The target is a FlgN family protein from Micrococcales. Its binding site is a largely helical surface that mixes hydrophobic and charged side chains, and the binder is a 63-residue minibinder that meets it mainly through two helices. All structures and outcomes here are model predictions, untested by experiment.

Target sequence: MGANELSIQLWRERELLEMLLFKLDEQQLLLAAGRSQWIQFAAREIDQVLDRLRGAGLARTVEVATVAEEWGAPDATTIRELIAHAPEGAWQEVFADHLRALTKLAAEVEQMRDANAEQLSGVLRATQETIAALGHDTGEYTTKGDRARDDAARIIDTEM

Starting binder, the initial working design: DDDDDDDDDEEKERRKKELLKLAISLVRYLIKNGGTPEEIKQVIDIVFSLFPLFDFDDIFDDI

Substitutions are always in the binder, and each variant is compared with the current working design.

Problem: How does changing lysine 32 to histidine and isoleucine 63 to leucine affect the design?

Solution: The variant ranks worse. Position 32 has no steady target contact either way. The terminal Leu63 keeps contact with target Ile79 and Leu102 and adds Arg60, Arg80 and Leu99. However, the binder shifts, and its Ile46 leaves target Val123 and Leu124, which may outweigh those gains.

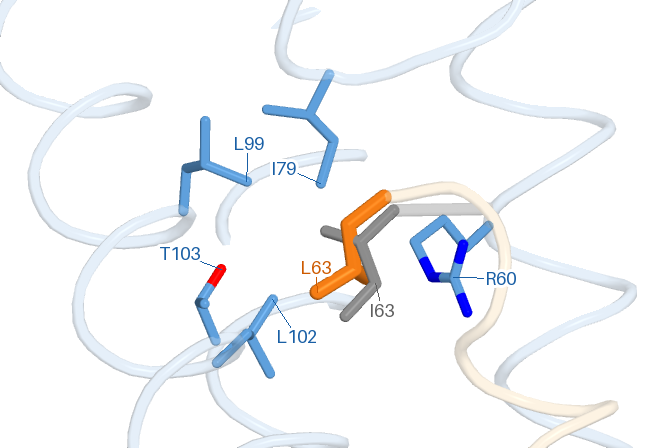
Isoleucine 63 to leucine near target Arg60, Ile79, Leu99 and Leu102, with the old side chain gray, the new one orange and target residues blue. Dashes in these pictures mark polar contacts in a single prediction; the text counts only contacts that most of the models share.

Problem: What follows from proline 52 to valine, in the second helix?

Solution: This is expected to enhance affinity. Proline touches target Asp47, whereas valine also reaches target Ile46. Valine probably helps by adding hydrophobic contact and restoring the backbone NH that proline lacks. The working design now carries Val52.

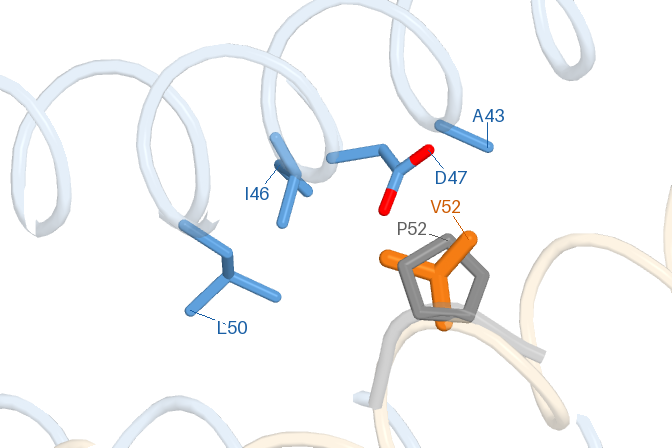
Proline 52 to valine beside target Ile46 and Asp47.

Problem: How do glutamine 42 to phenylalanine and phenylalanine 48 to tyrosine fare together?

Solution: The pair comes out ahead in the prediction, and both are kept. Gln42 only grazes target Ser36 and Val123, while Phe42 rests against both and Ile39, plausibly covering a hydrophobic patch. Tyr48 retains the contacts with target Ala43 and Arg44. Neither substitution is tried alone, so the credit cannot be divided.

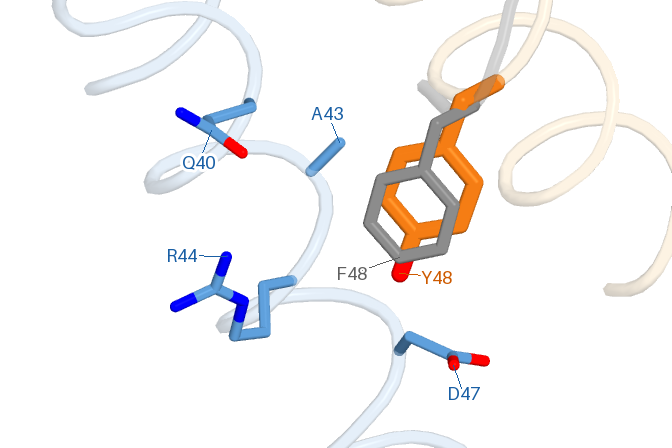
Phenylalanine 48 to tyrosine near target Ala43, Arg44 and Asp47.

Problem: What about phenylalanine 42 to tryptophan with isoleucine 46 to valine?

Solution: The ranking is about level, so neither is adopted. Tryptophan meets the same target residues as phenylalanine. The shorter Val46 loses target Ile39 but holds Leu120, Val123 and Leu124, suggesting some latitude in size here.

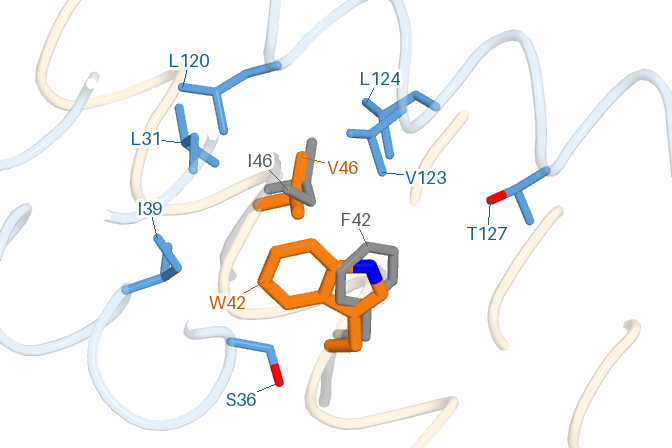
Phenylalanine 42 to tryptophan and isoleucine 46 to valine among target Ile39, Leu120, Val123 and Leu124.

Problem: Where do threonine 36 to histidine and valine 52 to tyrosine place the design?

Solution: It ranks lower. Loop position 36 stays clear of the target. Tyr52 touches target Asp47 but loses Ile46, and binder Asp57 gives up its salt bridge to target Arg113. The ring may be too bulky for the spot valine occupies.

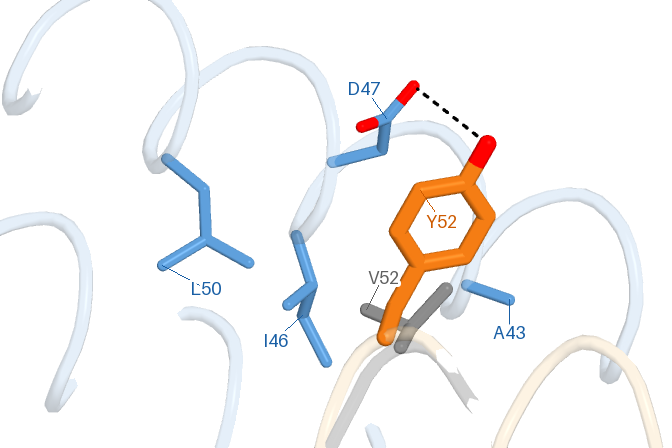
Valine 52 to tyrosine beside target Ile46 and Asp47.

Problem: What happens with leucine 26 to isoleucine, aspartate 45 to glutamate and serine 49 to lysine?

Solution: The combination is predicted to be strongly deleterious, and the binder can no longer be placed reliably. Beforehand, Leu26 lies against target Leu124, Gln128 and Ile131, Asp45 against Ile39 and Gln40, and Ser49 against Leu120. A long, charged lysine might crowd Leu120, but there are no dependable new contacts to identify the cause.

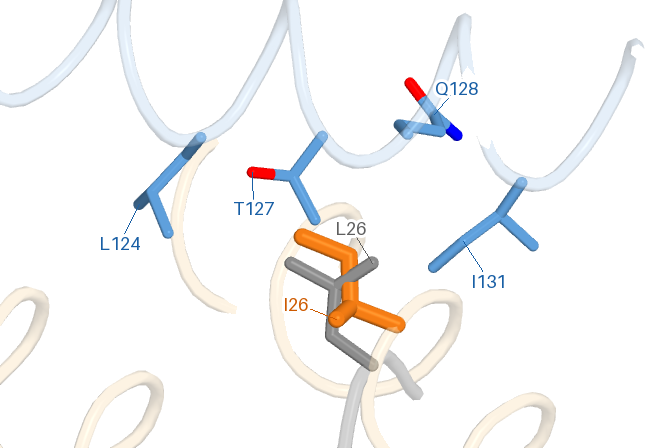
Leucine 26 to isoleucine near target Leu124, Gln128 and Ile131.

Problem: What is the effect of tyrosine 29 to glutamate, glutamate 39 to glutamine and leucine 53 to lysine?

Solution: The set is predicted to be neutral and is not kept. Glu29 still touches target Ile131, and position 39 loses only a glancing contact. Lys53 stays against target Arg113 and Ala117, though without the backbone hydrogen bond or the Asn116 contact. Its long hydrocarbon stem may partly stand in for leucine.

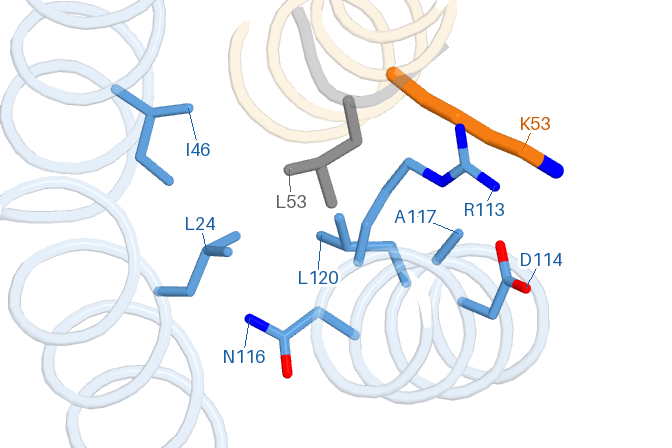
Leucine 53 to lysine near target Arg113, Asn116 and Ala117.

Problem: How does the design respond to glutamate 38 to aspartate, phenylalanine 56 to tyrosine and phenylalanine 60 to leucine?

Solution: Its rank hardly moves. Position 38 is away from the target. Tyr56 gives up target Leu24, Ile46 and Arg113, but meets Glu110 and hydrogen bonds to the backbone of Ala106. Leu60 trades target Val109 for Leu17. Gains and losses may simply balance.

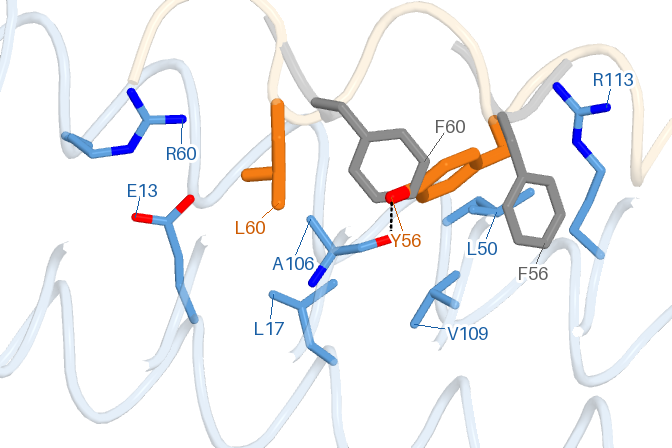
Phenylalanine 56 to tyrosine and phenylalanine 60 to leucine among target Leu17, Leu50, Ala106 and Val109.

Problem: What results from glutamate 39 to isoleucine, leucine 50 to threonine and phenylalanine 54 to methionine?

Solution: The variant ties with the working design. Positions 39 and 54 lose only faint contacts. Thr50 leaves target Ala117 and just brushes Leu120, but binder Leu53 now reaches that leucine, perhaps compensating.

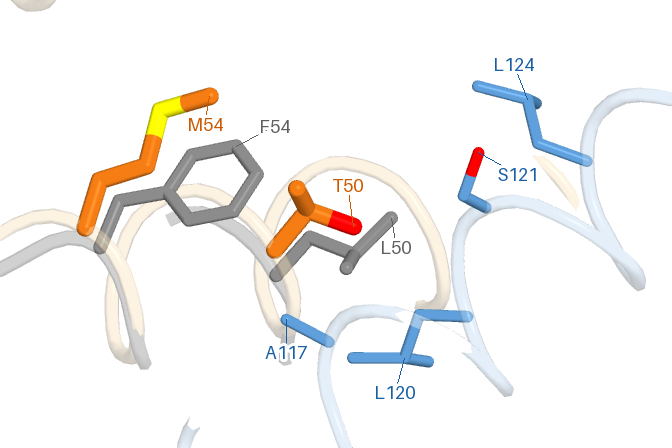
Leucine 50 to threonine and phenylalanine 54 to methionine near target Ala117 and Leu120.

Problem: How do tyrosine 29 to lysine, asparagine 33 to histidine and leucine 53 to methionine compare with the working design?

Solution: The variant ranks higher, and all three are carried forward. Lys29 keeps target Ile131, while His33 exchanges a faint touch on Thr138 for contact with Leu134. Met53 retains target Arg113 and Ala117, drops Asn116, and extends to Leu24, Gln27 and Ile46. Its flexible, unbranched chain may reach further between the target's helices, though its share of the gain is not isolated.

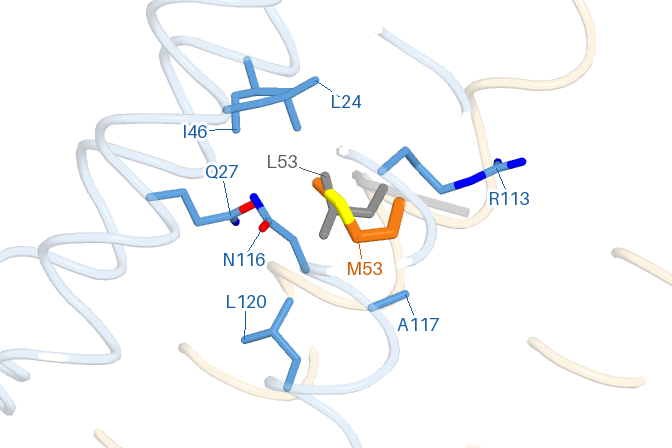
Leucine 53 to methionine among target Leu24, Gln27, Ile46 and Arg113.

Problem: What do leucine 26 to methionine, glutamate 39 to glutamine and serine 49 to alanine do?

Solution: Together they are predicted to be neutral. Met26 adds target Leu124 and Thr127 to Gln128 and Ile131, Ala49 keeps Leu120, and position 39 makes no lasting contact. The broader packing brings no evident reward.

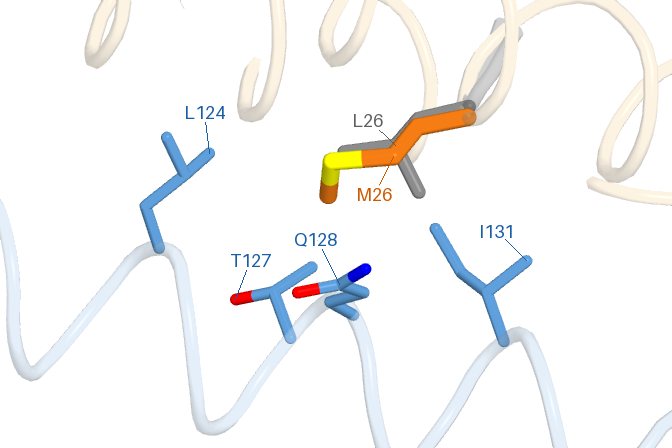
Leucine 26 to methionine near target Leu124, Thr127, Gln128 and Ile131.

Problem: What is predicted for lysine 29 to methionine, lysine 41 to glutamate and methionine 53 to aspartate?

Solution: They are expected to reduce affinity sharply. Positions 29 and 41 keep their contacts, but Asp53 loses target Leu24, Gln27 and Ile46 and the backbone hydrogen bond to Arg113. Since lysine at 53 is tolerated in another variant, the likely trouble is a short chain holding its charge close to hydrophobic surface.

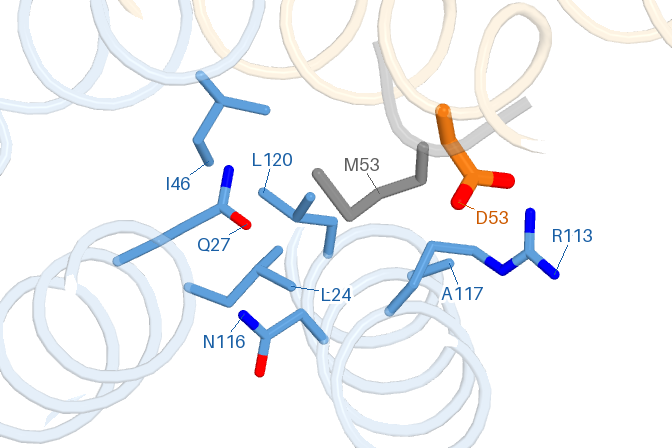
Methionine 53 to aspartate among target Leu24, Ile46, Arg113 and Ala117.

Problem: How does leucine 26 to methionine fare alone?

Solution: It ranks about the same. Methionine again adds target Leu124 and Thr127, suggesting that leucine already supplies the packing that matters.

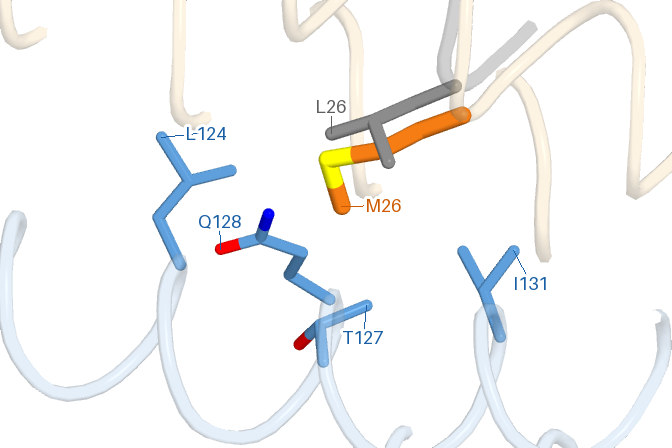
Leucine 26 to methionine beside target Leu124, Thr127 and Ile131.

Problem: And glutamate 39 to glutamine alone?

Solution: The prediction is essentially unchanged. Neither side chain holds a target contact, so this charge seems unimportant.

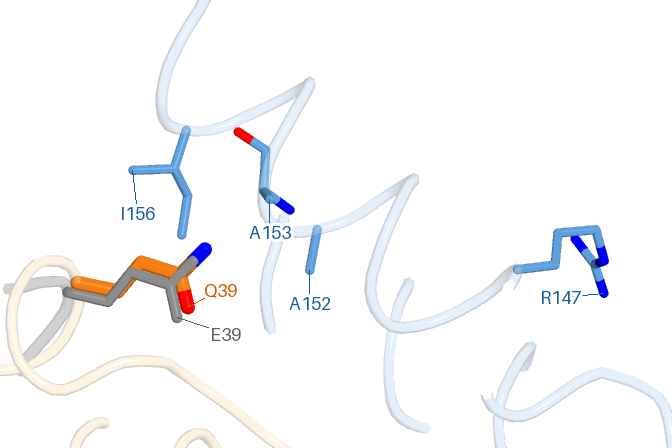
Glutamate 39 to glutamine, shown with target Arg147, Ala152 and Ile156.

Problem: What if glutamate 39 to glutamine is paired with serine 49 to alanine?

Solution: The pair comes out level. Gln39 merely skims target Leu134, and Ala49 sits against Leu120 as serine does, so the hydroxyl appears dispensable.

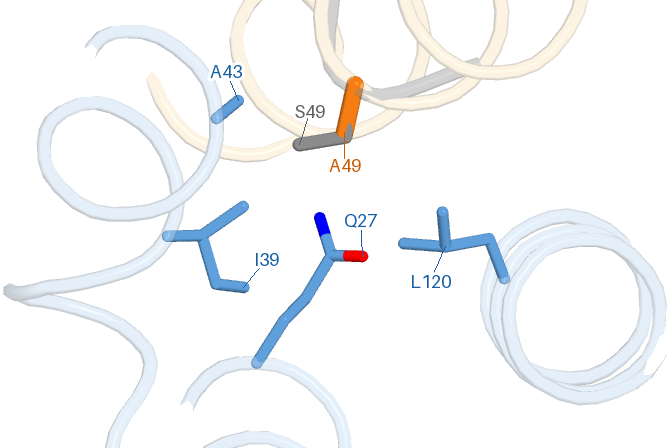
Serine 49 to alanine near target Ile39, Ala43 and Leu120.

Problem: How do leucine 26 to arginine and leucine 50 to glutamine rank?

Solution: They come out behind in the prediction. Arg26 keeps its neighbors and hydrogen bonds to target Gln128. Gln50 keeps target Leu120 and hydrogen bonds to Ser121, but loses Ala117. The new bonds may not repay the cost of taking these long polar side chains out of water.

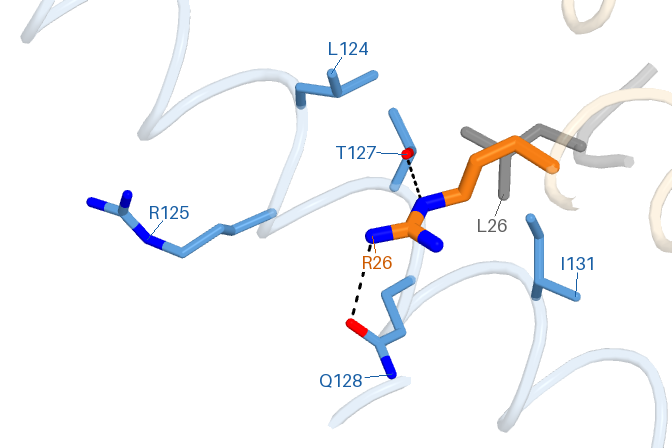
Leucine 26 to arginine near target Leu124, Gln128 and Ile131.

Problem: What comes of serine 49 to alanine, methionine 53 to leucine and phenylalanine 56 to isoleucine?

Solution: The variant ranks neither better nor worse to any clear degree. Ala49 keeps target Leu120. Leu53 loses target Leu24, Gln27 and Ile46 while regaining Asn116, and Ile56 retains only Leu24, Leu50 and Arg113. The contacts do not explain why these losses are tolerated, and the result cautions against crediting Met53 alone for the earlier gain.

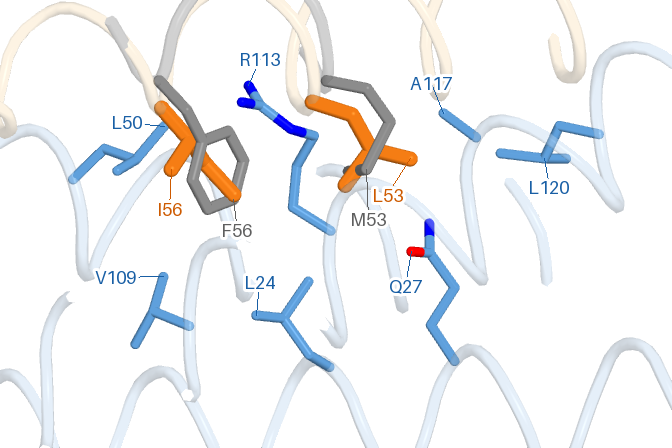
Methionine 53 to leucine and phenylalanine 56 to isoleucine among target Leu24, Leu50 and Arg113.

Problem: What is the outcome of leucine 19 to tyrosine, phenylalanine 42 to tryptophan and aspartate 45 to lysine?

Solution: This set is predicted to be deleterious. Tyr19 firms up a faint contact with target Leu124 and hydrogen bonds to Ser121, but Trp42 loses Thr127 and Lys45 loses Ile39. Tryptophan is tolerated at 42 in an earlier variant, so suspicion falls more on the other two substitutions or their combination.

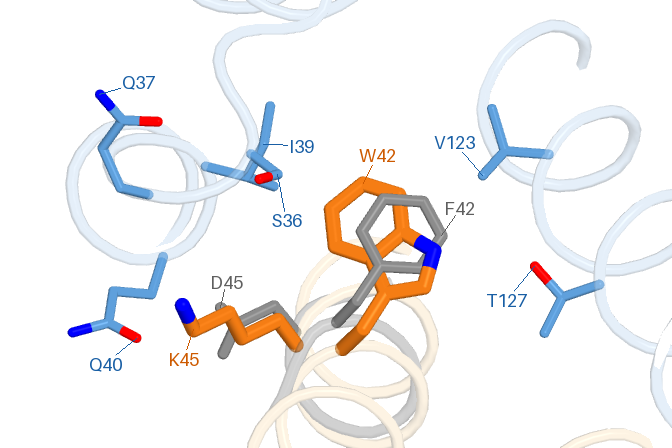
Phenylalanine 42 to tryptophan and aspartate 45 to lysine near target Ile39, Gln40 and Thr127.

Problem: What does phenylalanine 60 to leucine do by itself?

Solution: It is predicted to be neutral, and Phe60 stays. Leucine keeps target Ala106 while losing Val109 and Glu110, so the ring seems optional.

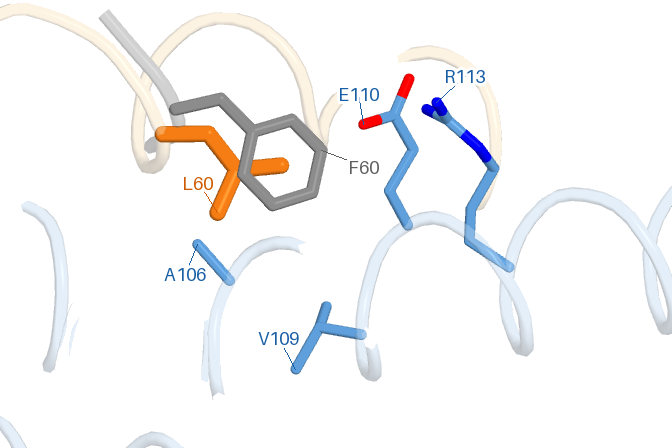
Phenylalanine 60 to leucine near target Ala106, Val109 and Glu110.

The best design overall carries Lys29, His33, Phe42, Tyr48, Val52 and Met53. It ranks far higher than the starting binder, and its interface is predicted with confidence.

Final sequence: DDDDDDDDDEEKERRKKELLKLAISLVRKLIKHGGTPEEIKFVIDIVYSLFVMFDFDDIFDDI

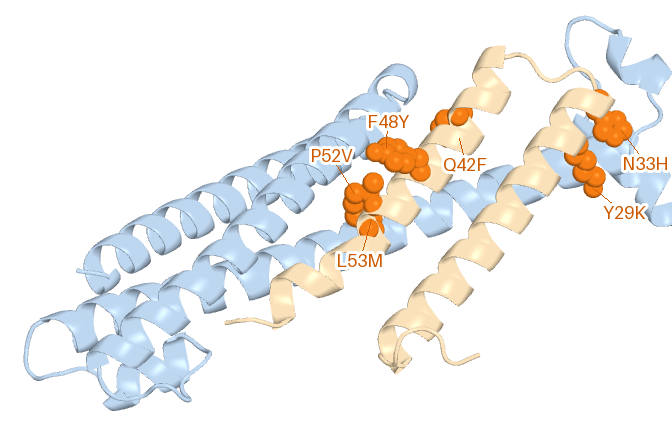
The final complex, with the target pale blue, the binder pale orange and side chains that differ from the start as orange spheres.

Against this target, the predictions favor a long, mostly hydrophobic face on the binder's second helix. That means an aromatic ring at 42 and an aliphatic side chain at 46 over target Ile39 and Val123, serine or alanine at 49 against Leu120, and tyrosine at 48 beside Ala43 and Arg44. Valine at 52 against target Ile46 is the one gain shown in isolation. Methionine or leucine suits 53, by target Arg113 and Ala117, while 56 and 60 accept several sizeable, largely hydrophobic side chains. On the first helix, leucine or methionine suits 26, against target Ile131, and the favored design has Lys29 and His33 beside Ile131 and Leu134. Position 39 matters little.

The predictions disfavor proline at 52. From combined substitutions, and so less certainly, they also disfavor tyrosine at 52, aspartate at 53, lysine at 49, longer charged side chains at 45, and arginine at 26 paired with glutamine at 50. Extra contacts or hydrogen bonds do not by themselves raise predicted affinity.